Interviewer: The target is an N-acetyltransferase: MNIDSLMIDEISELYKSVGWTNYTKDTARLARAFEQSESLIKRNGEGKIIGIVRWITDFATIAFIQDILIHPRYQRQGIGKVLLNEALEKITSYGPVQIELLTDDTEKTKKFYESVGFVQVKEMGGISYVIDTRRKKVLFGNDK

The starting nanobody, numbered sequentially, is: EVQLVESGGGLVQAGGSLRLSCVASGITLEDDFLAWYRQPPGNERDWVATIYGSTKVYADSVKGRFTVSRDNAKNTLYLQMNSLEPEDTATYYCWDLDNDIWGQGTLVTVSS

The two are predicted to dock like this:
Amino acid sequence: MNIDSLMIDEISELYKSVGWTNYTKDTARLARAFEQSESLIKRNGEGKIIGIVRWITDFATIAFIQDILIHPRYQRQGIGKVLLNEALEKITSYGPVQIELLTDDTEKTKKFYESVGFVQVKEMGGISYVIDTRRKKVLFGNDK
Amino acid sequence: EVQLVESGGGLVQAGGSLRLSCVASGITLEDDFLAWYRQPPGNERDWVATIYGSTKVYADSVKGRFTVSRDNAKNTLYLQMNSLEPEDTATYYCWDLDNDIWGQGTLVTVSS
């Protein structure tokens, strides 16, 4: 994805609006993340960024959906599900791939991801391990 | 001139059906994020349904009863409302997110 300083500021504003401030203090790191990943960015009629889906992929075997965020004023209006489905269409165009994400363990989040076809890893007989070097404990974001 | 115009509202008995239309002029609805909202009397505007590409998303209160669709040749967004309940009484609005344009609304009254 092509990133300039204006666009990274717009992206950072969306992250701040949902309280995801870990990346917004270092805009060079945020820009690097977007340059090295795939994303869908949705703007409203005024040109303001209101939604982002970002994933990391080798275009062949795996995609990891890292960020799904919708501006608070636009949440719960079906936009998150629509953008996620669009991302899934792009990812499946690479061919047969494993599509993964990590999220909080709430009924709302479970319903959201199951509605687009995800299953929990344990339903496939597996588990996930994580080391989160960004902070002392692992925190998962809420969906938007 | 750019506008969205809703029609198809009216009085209907509970259990009945209505189809709302939202015709666009001055813009093309194809490839846009489109939604229906409703505003019950004396209440705030509530989201009802969204369509984008092949994806359709519904509020829990209408799921299974309402269907959103689009006819690109007629530049028209539709809301098919079945099994109507008195709680569905509201003014219904269409919205194009990409152009940030609302229609003027069409009133639906569901009598018990």
């Amino acid at each position: 994805m092509n990133i300039d300083s204006l666009m990274i500021d717009e992206i950072s504003e969306l992250y701040k609006s949902v309280g995801w401030t870990n990346y917004t203090k270092d805009t060079a790191r945020l820009a690097r993340a977007f340059e090295q990943s795939e994303s869908l960015i949705k703007r409203n009629g005024e040109g303001k960024i209101i939604g982002i889906v970002r994933w990391i992929t080798d275009f062949a075997t795996i995609a990891f959906i890292q960020d799904i965020l919708i501006h608070p004023r636009y949440q719960r209006q079906g936009i998150g599900k629509v953008l996620l489905n669009e991302a899934l269409e792009k990812i499946t165009s690479y061919g047969p791939v494993q599509i993964e994400l990590l999220t909080d363990d709430t009924e709302k989040t479970k319903k959201f991801y199951e509605s687009v076809g995800f299953v929990q890893v344990k339903e496939m007989g597996g588990i996930s391990y994580v080391i989160d070097t960004r902070r002392k404990k692992v925190l998962f974001g809420n969906d938007k | 001139e750019v506008q969205l115009v809703e029609s198809g509202g009216g009085l209907v008995q509970a259990g009945g059906s209505l189809r709302l239309s939202c015709v666009a002029s001055g813009i093309t609805l194809e490839d846009d994020f489109l939604a229906w909202y409703r505003q019950p009397p004396g209440n705030e505007r509530d989201w009802v349904a969204t369509i984008y590409g092949s994806t359709k998303v519904y509020a829990d209160s209408v799921k299974g009863r309402f269907t959103v669709s689009r006819d690109n040749a007629k530049n028209t967004l539709y809301l098919q409302m079945n099994s109507l309940e008195p709680e569905d009484t509201a003014t219904y609005y269409c919205w194009d997110l990409d152009n940030d344009i609302w229609g003027q609304g069409t009133l639906v009254t569901v009598s018990s």

Designer: All structures and outcomes here are model predictions, not measurements.

Interviewer: We begin with the binder swaps Y52->F and L97->N. In CDR2, Y52 touches target V82 and E86. In CDR3, L97 contacts target N44, I50 and Y74 and forms a backbone hydrogen bond with G45. Stronger or weaker?

Designer: Much weaker, by prediction, with no reliable pose. Polar asparagine may suit leucine's hydrophobic surroundings poorly, but either swap could be responsible.

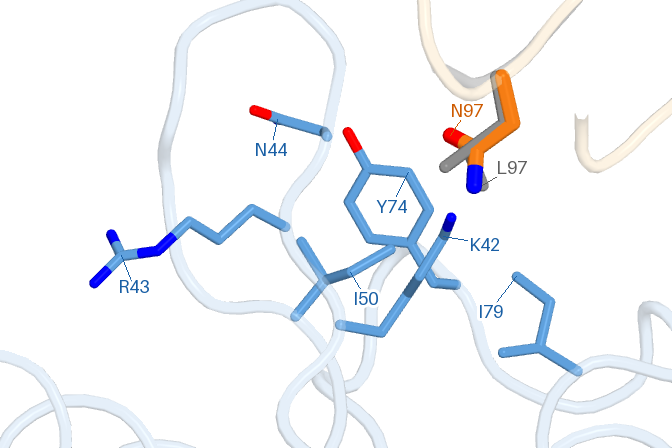
L97->N overlaid on the earlier pose near I50 and Y74, with the old side chain gray, the new orange and target residues blue. Throughout, dashed lines are the polar contacts of just the one model drawn; the text follows the consensus of the predictions, so the two can differ.

Interviewer: Does Y52->H, beside target V82 and E86, cost us binding?

Designer: No, the predicted gain is large, and this becomes the baseline. Histidine keeps V82 and hydrogen-bonds to E86, while binder L97 reaches target I79. The smaller polar ring may fit better against this helix.

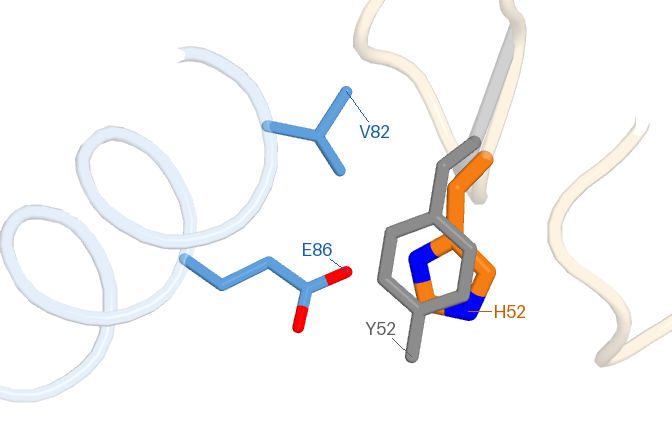
Y52->H beside target V82 and E86.

Interviewer: V57 in CDR2 rests on target G78 and K81, and N99 in CDR3 grazes target G45. With V57->R and N99->S, do we lose affinity?

Designer: Yes, predicted affinity falls sharply, and the pose is uncertain. Arginine could crowd the site and repel K81, though the swaps aren't separated.

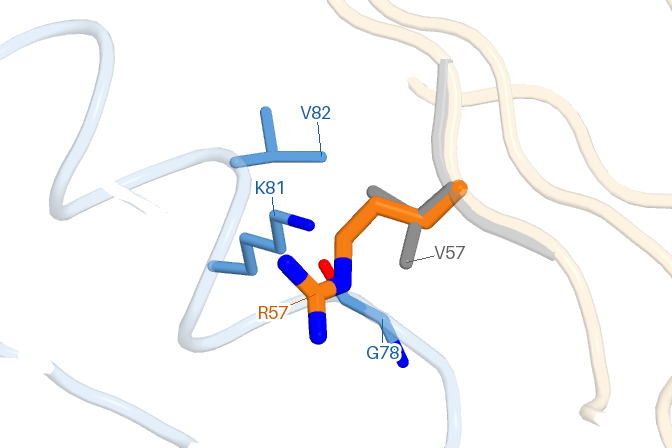
V57->R overlaid on the earlier pose near target G78 and K81.

Interviewer: F33 in CDR1 contacts target K42, I79, V82 and L83, while L97 meets target N44, G45, Y74 and I79. Would F33->M with L97->I raise or lower binding?

Designer: Lower it greatly, the model suggests. Methionine loses L83, and isoleucine loses N44 and the G45 backbone bond. Branching near the backbone may shift CDR3, but neither swap is isolated.

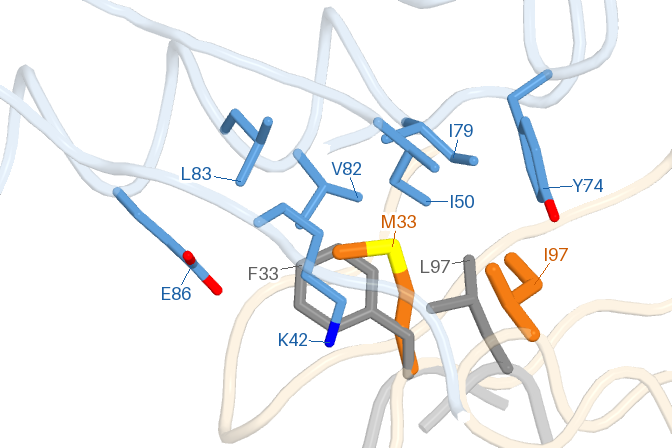
F33->M and L97->I near target K42, Y74, I79 and V82.

Interviewer: L97 lies against target Y74 and I79, and D98 forms a salt bridge with target K42. Do L97->F and D98->E make the binder stickier?

Designer: No, far less sticky in the prediction, with no dependable pose. Both side chains grow, which may overfill the site or misalign the bridge.

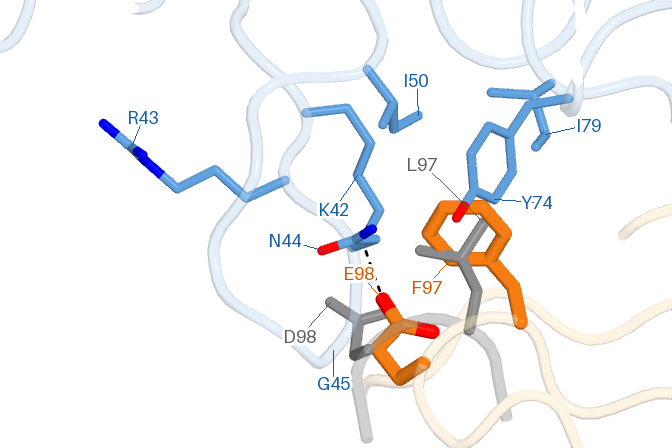
L97->F and D98->E overlaid on the earlier pose near target K42, Y74 and I79.

Interviewer: D98 pairs with target K42, while D100 sits near the like charge of target E46. Is the variant with D98->Y and D100->P stronger or weaker?

Designer: It is predicted to be far weaker, and the model cannot place it confidently. Tyrosine cannot form the salt bridge, and proline may distort the loop.

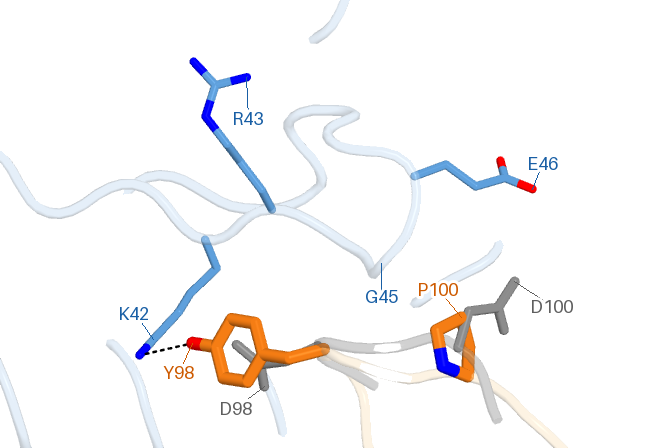
D98->Y and D100->P overlaid on the earlier pose near target K42 and E46.

Interviewer: F33 covers target K42, I79, V82 and L83, and V57 meets target G78 and K81. Do F33->W and V57->I cost anything?

Designer: Yes, much of the predicted binding. Both keep their partners, so the contacts explain little, although binder K63 now approaches the like charge of target K81.

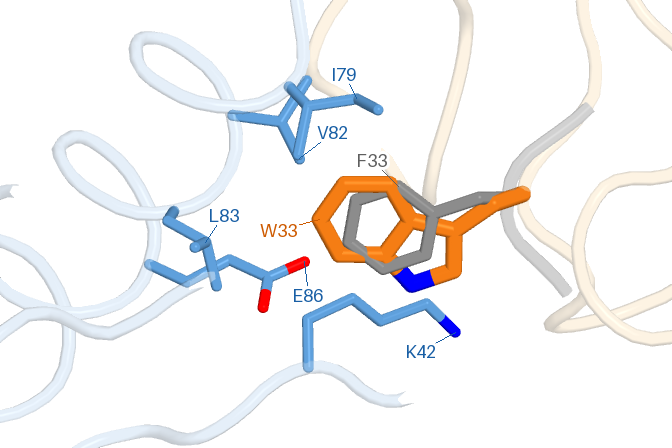
F33->W near target K42, I79, V82 and L83.

Interviewer: T55 in CDR2 touches target V82 and N85, and W95 in CDR3 leans on target Y74. With T55->V and W95->N, do we lose affinity?

Designer: Yes, computed affinity falls. Valine keeps threonine's partners, but asparagine has no steady contact. Losing the aromatic packing is a plausible cause, though T55->V may contribute.

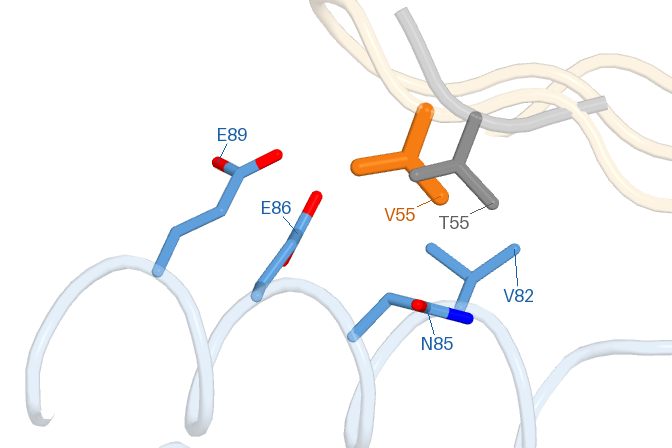
T55->V near target V82 and N85.

Interviewer: T50 in CDR2 hydrogen-bonds to the backbone of target Q77, and V57 lies on target G78 and K81. Would T50->Y with V57->F raise or lower binding?

Designer: The prediction lowers it steeply and leaves the pose unresolved. These rings may be too bulky where the binder approaches the target's backbone.

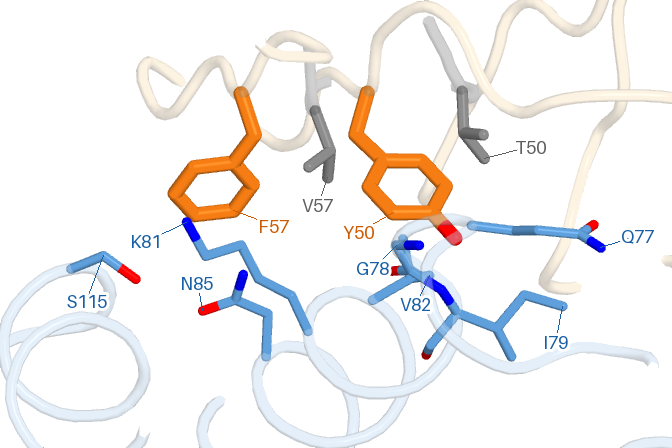
T50->Y and V57->F overlaid on the earlier pose near target Q77, G78 and K81.

Interviewer: V57 adjoins target G78 and K81, and D100 is near target E46. Do V57->D and D100->W make it stickier?

Designer: No, it is modelled as far less sticky, without a trustworthy pose. Aspartate's charge may be costly to bury, or tryptophan may crowd the target loop.

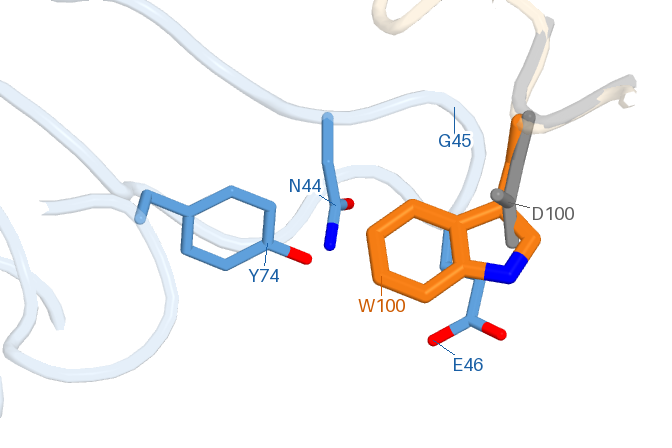
D100->W overlaid on the earlier pose near target G45 and E46.

Interviewer: Take V57->S alone, against target G78 and K81. Stronger or weaker?

Designer: Far weaker, as computed. Serine touches the same residues, and binder T50 gains target G78, so the contacts don't explain it. Valine's nonpolar shape may fill the space better.

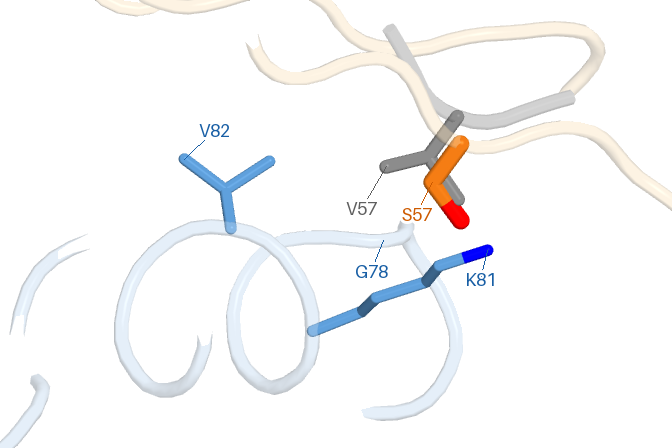
V57->S near target G78 and K81.

Interviewer: N99 skims target G45, and D100 faces target E46. Do N99->H and D100->S cost binding?

Designer: No, predicted binding improves, and both enter the baseline. Histidine still only skims G45, while serine rests against it and hydrogen-bonds to its backbone. Binder L97 also gains target K42. The new bond and relief from E46 repulsion may help, though neither swap is tested alone.

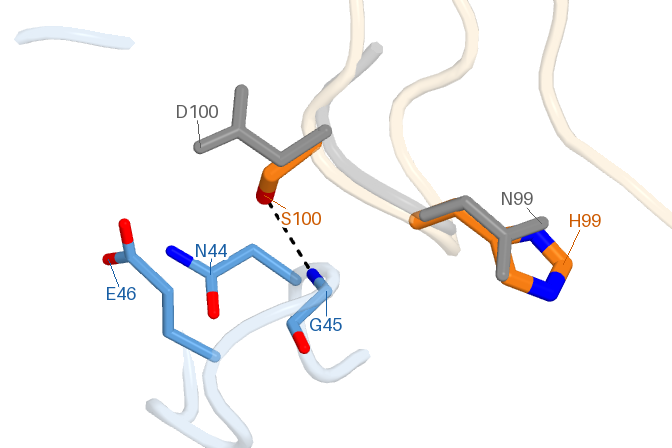
N99->H and D100->S near target G45 and E46.

Interviewer: F33 contacts target K42, I79, V82 and L83. With F33->I, do we lose affinity?

Designer: No, we gain predicted affinity, and I33 joins the baseline. Isoleucine keeps only K42 and V82, but binder W95 now reaches target I79. A compact, branched side chain may let its neighbors settle closer.

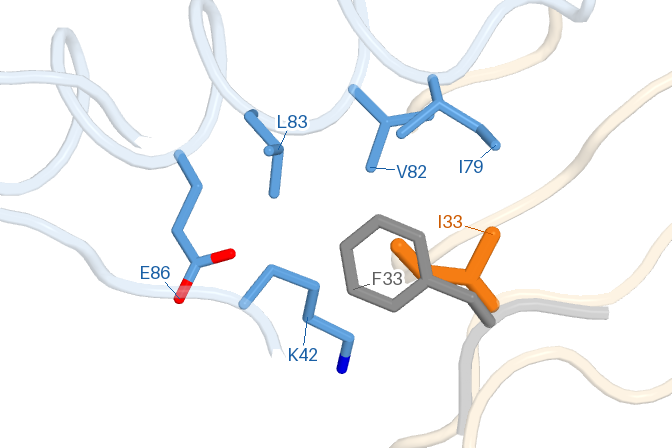
F33->I near target K42, I79 and V82.

Interviewer: In this baseline, H52 touches just target V82. Would H52->S raise or lower binding?

Designer: Neither; predicted binding is about level, so H52 stays. Serine keeps V82, though binder W95 loses target I79. A ring seems unnecessary here.

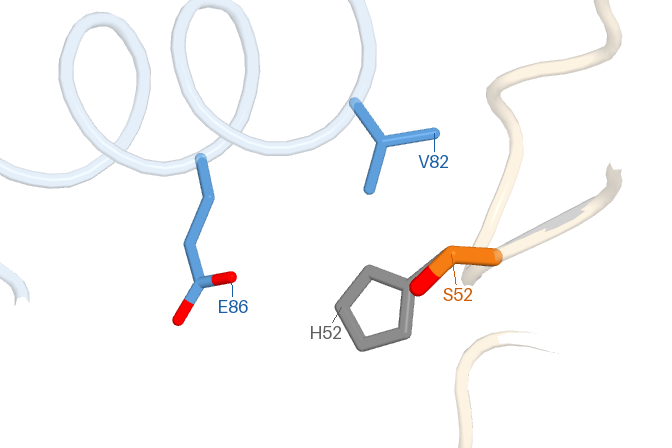
H52->S beside target V82 and E86.

Interviewer: S100 hydrogen-bonds to the backbone of target G45. Does S100->K make the binder stickier?

Designer: No, the model makes it far less sticky and finds no convincing pose. Despite the opposite charge of target E46 nearby, lysine is probably too long to replace serine's close contact.

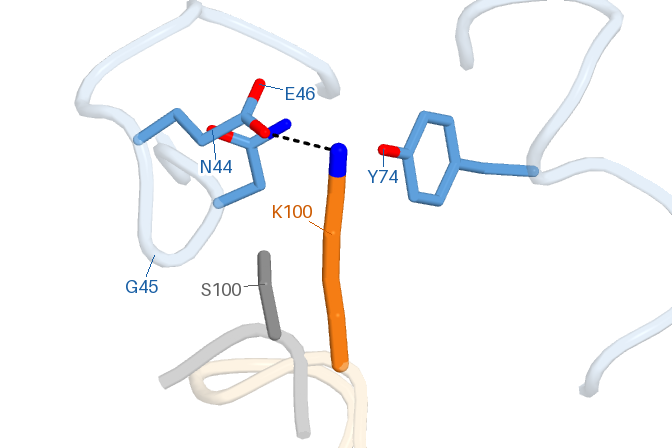
S100->K overlaid on the earlier pose near target G45 and E46.

Interviewer: W95 lies against target Y74 and I79. Is the W95->E variant stronger or weaker?

Designer: Weaker, by prediction. Glutamate makes no lasting contact, and binder L97 loses target K42. As with asparagine, a polar side chain seems a poor substitute on this hydrophobic patch.

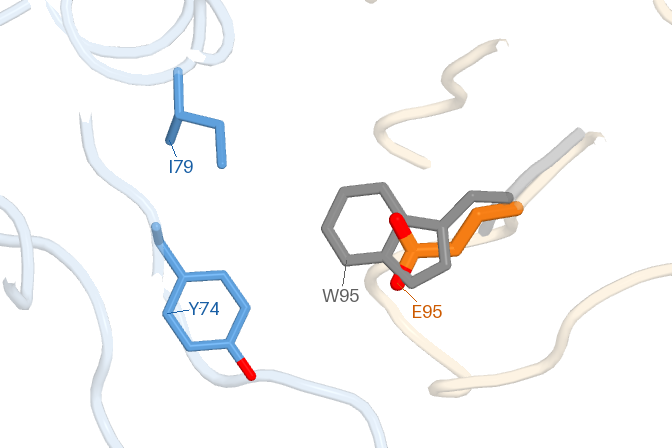
W95->E near target Y74 and I79.

Interviewer: V57 sits on target G78 and K81. Does V57->Y cost anything?

Designer: Yes, the predicted loss is large. Tyrosine keeps both partners, but binder W47 loses target G78, T55 loses its hydrogen bond to target N85, and W95 loses target I79. The ring probably nudges the whole interface out of position.

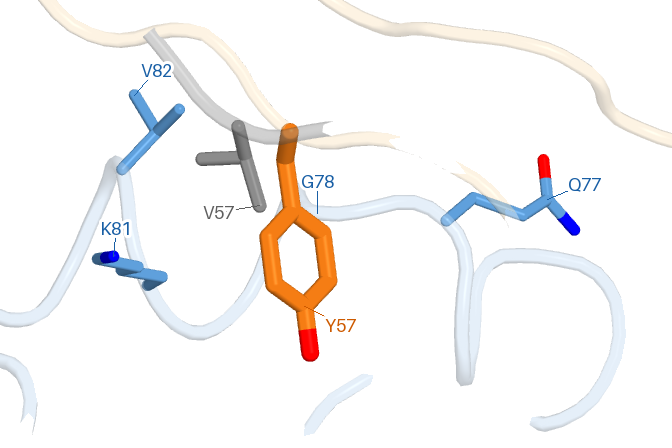
V57->Y near target G78 and K81.

Interviewer: Which design comes out best overall?

Designer: The one carrying Y52->H, N99->H, D100->S and F33->I. It is predicted to bind far better than the start, with a confidently modelled interface.

Its sequence is: EVQLVESGGGLVQAGGSLRLSCVASGITLEDDILAWYRQPPGNERDWVATIHGSTKVYADSVKGRFTVSRDNAKNTLYLQMNSLEPEDTATYYCWDLDHSIWGQGTLVTVSS

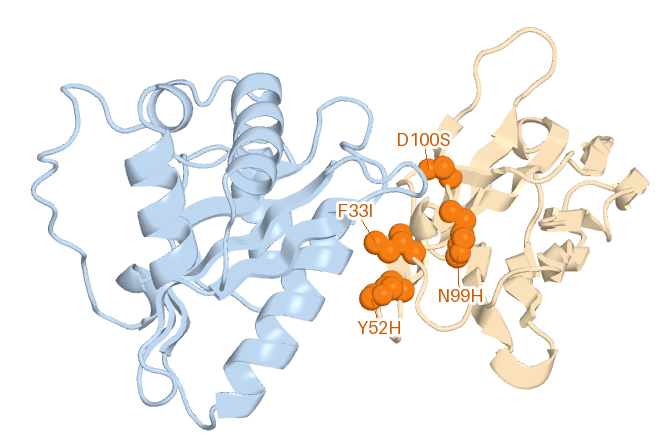
The final complex, with the target pale blue, the binder pale orange and changed side chains as orange spheres.

Interviewer: What does this target want from a binder?

Designer: The predictions favor a close fit around target Q77 and G78 and the helix that follows. Binder framework residues Y37 and W47, along with T50, hydrogen-bond to Q77. Valine appears well sized at binder position 57, where both serine and tyrosine fare badly. Against target V82, the model prefers isoleucine to phenylalanine at 33 and accepts histidine or serine at 52, while T55 hydrogen-bonds to target N85.

In CDR3, the predictions favor hydrophobic W95 and L97 against target Y74 and I79, acidic D98 opposite target K42, and small, neutral S100 at the backbone of target G45. Support for L97, D98, T50 and T55 is less direct, since they change only in paired swaps.

The predictions argue against bulky or polar replacements at 57, polar ones at 95, and a long, charged side chain at 100, even with an opposite charge nearby.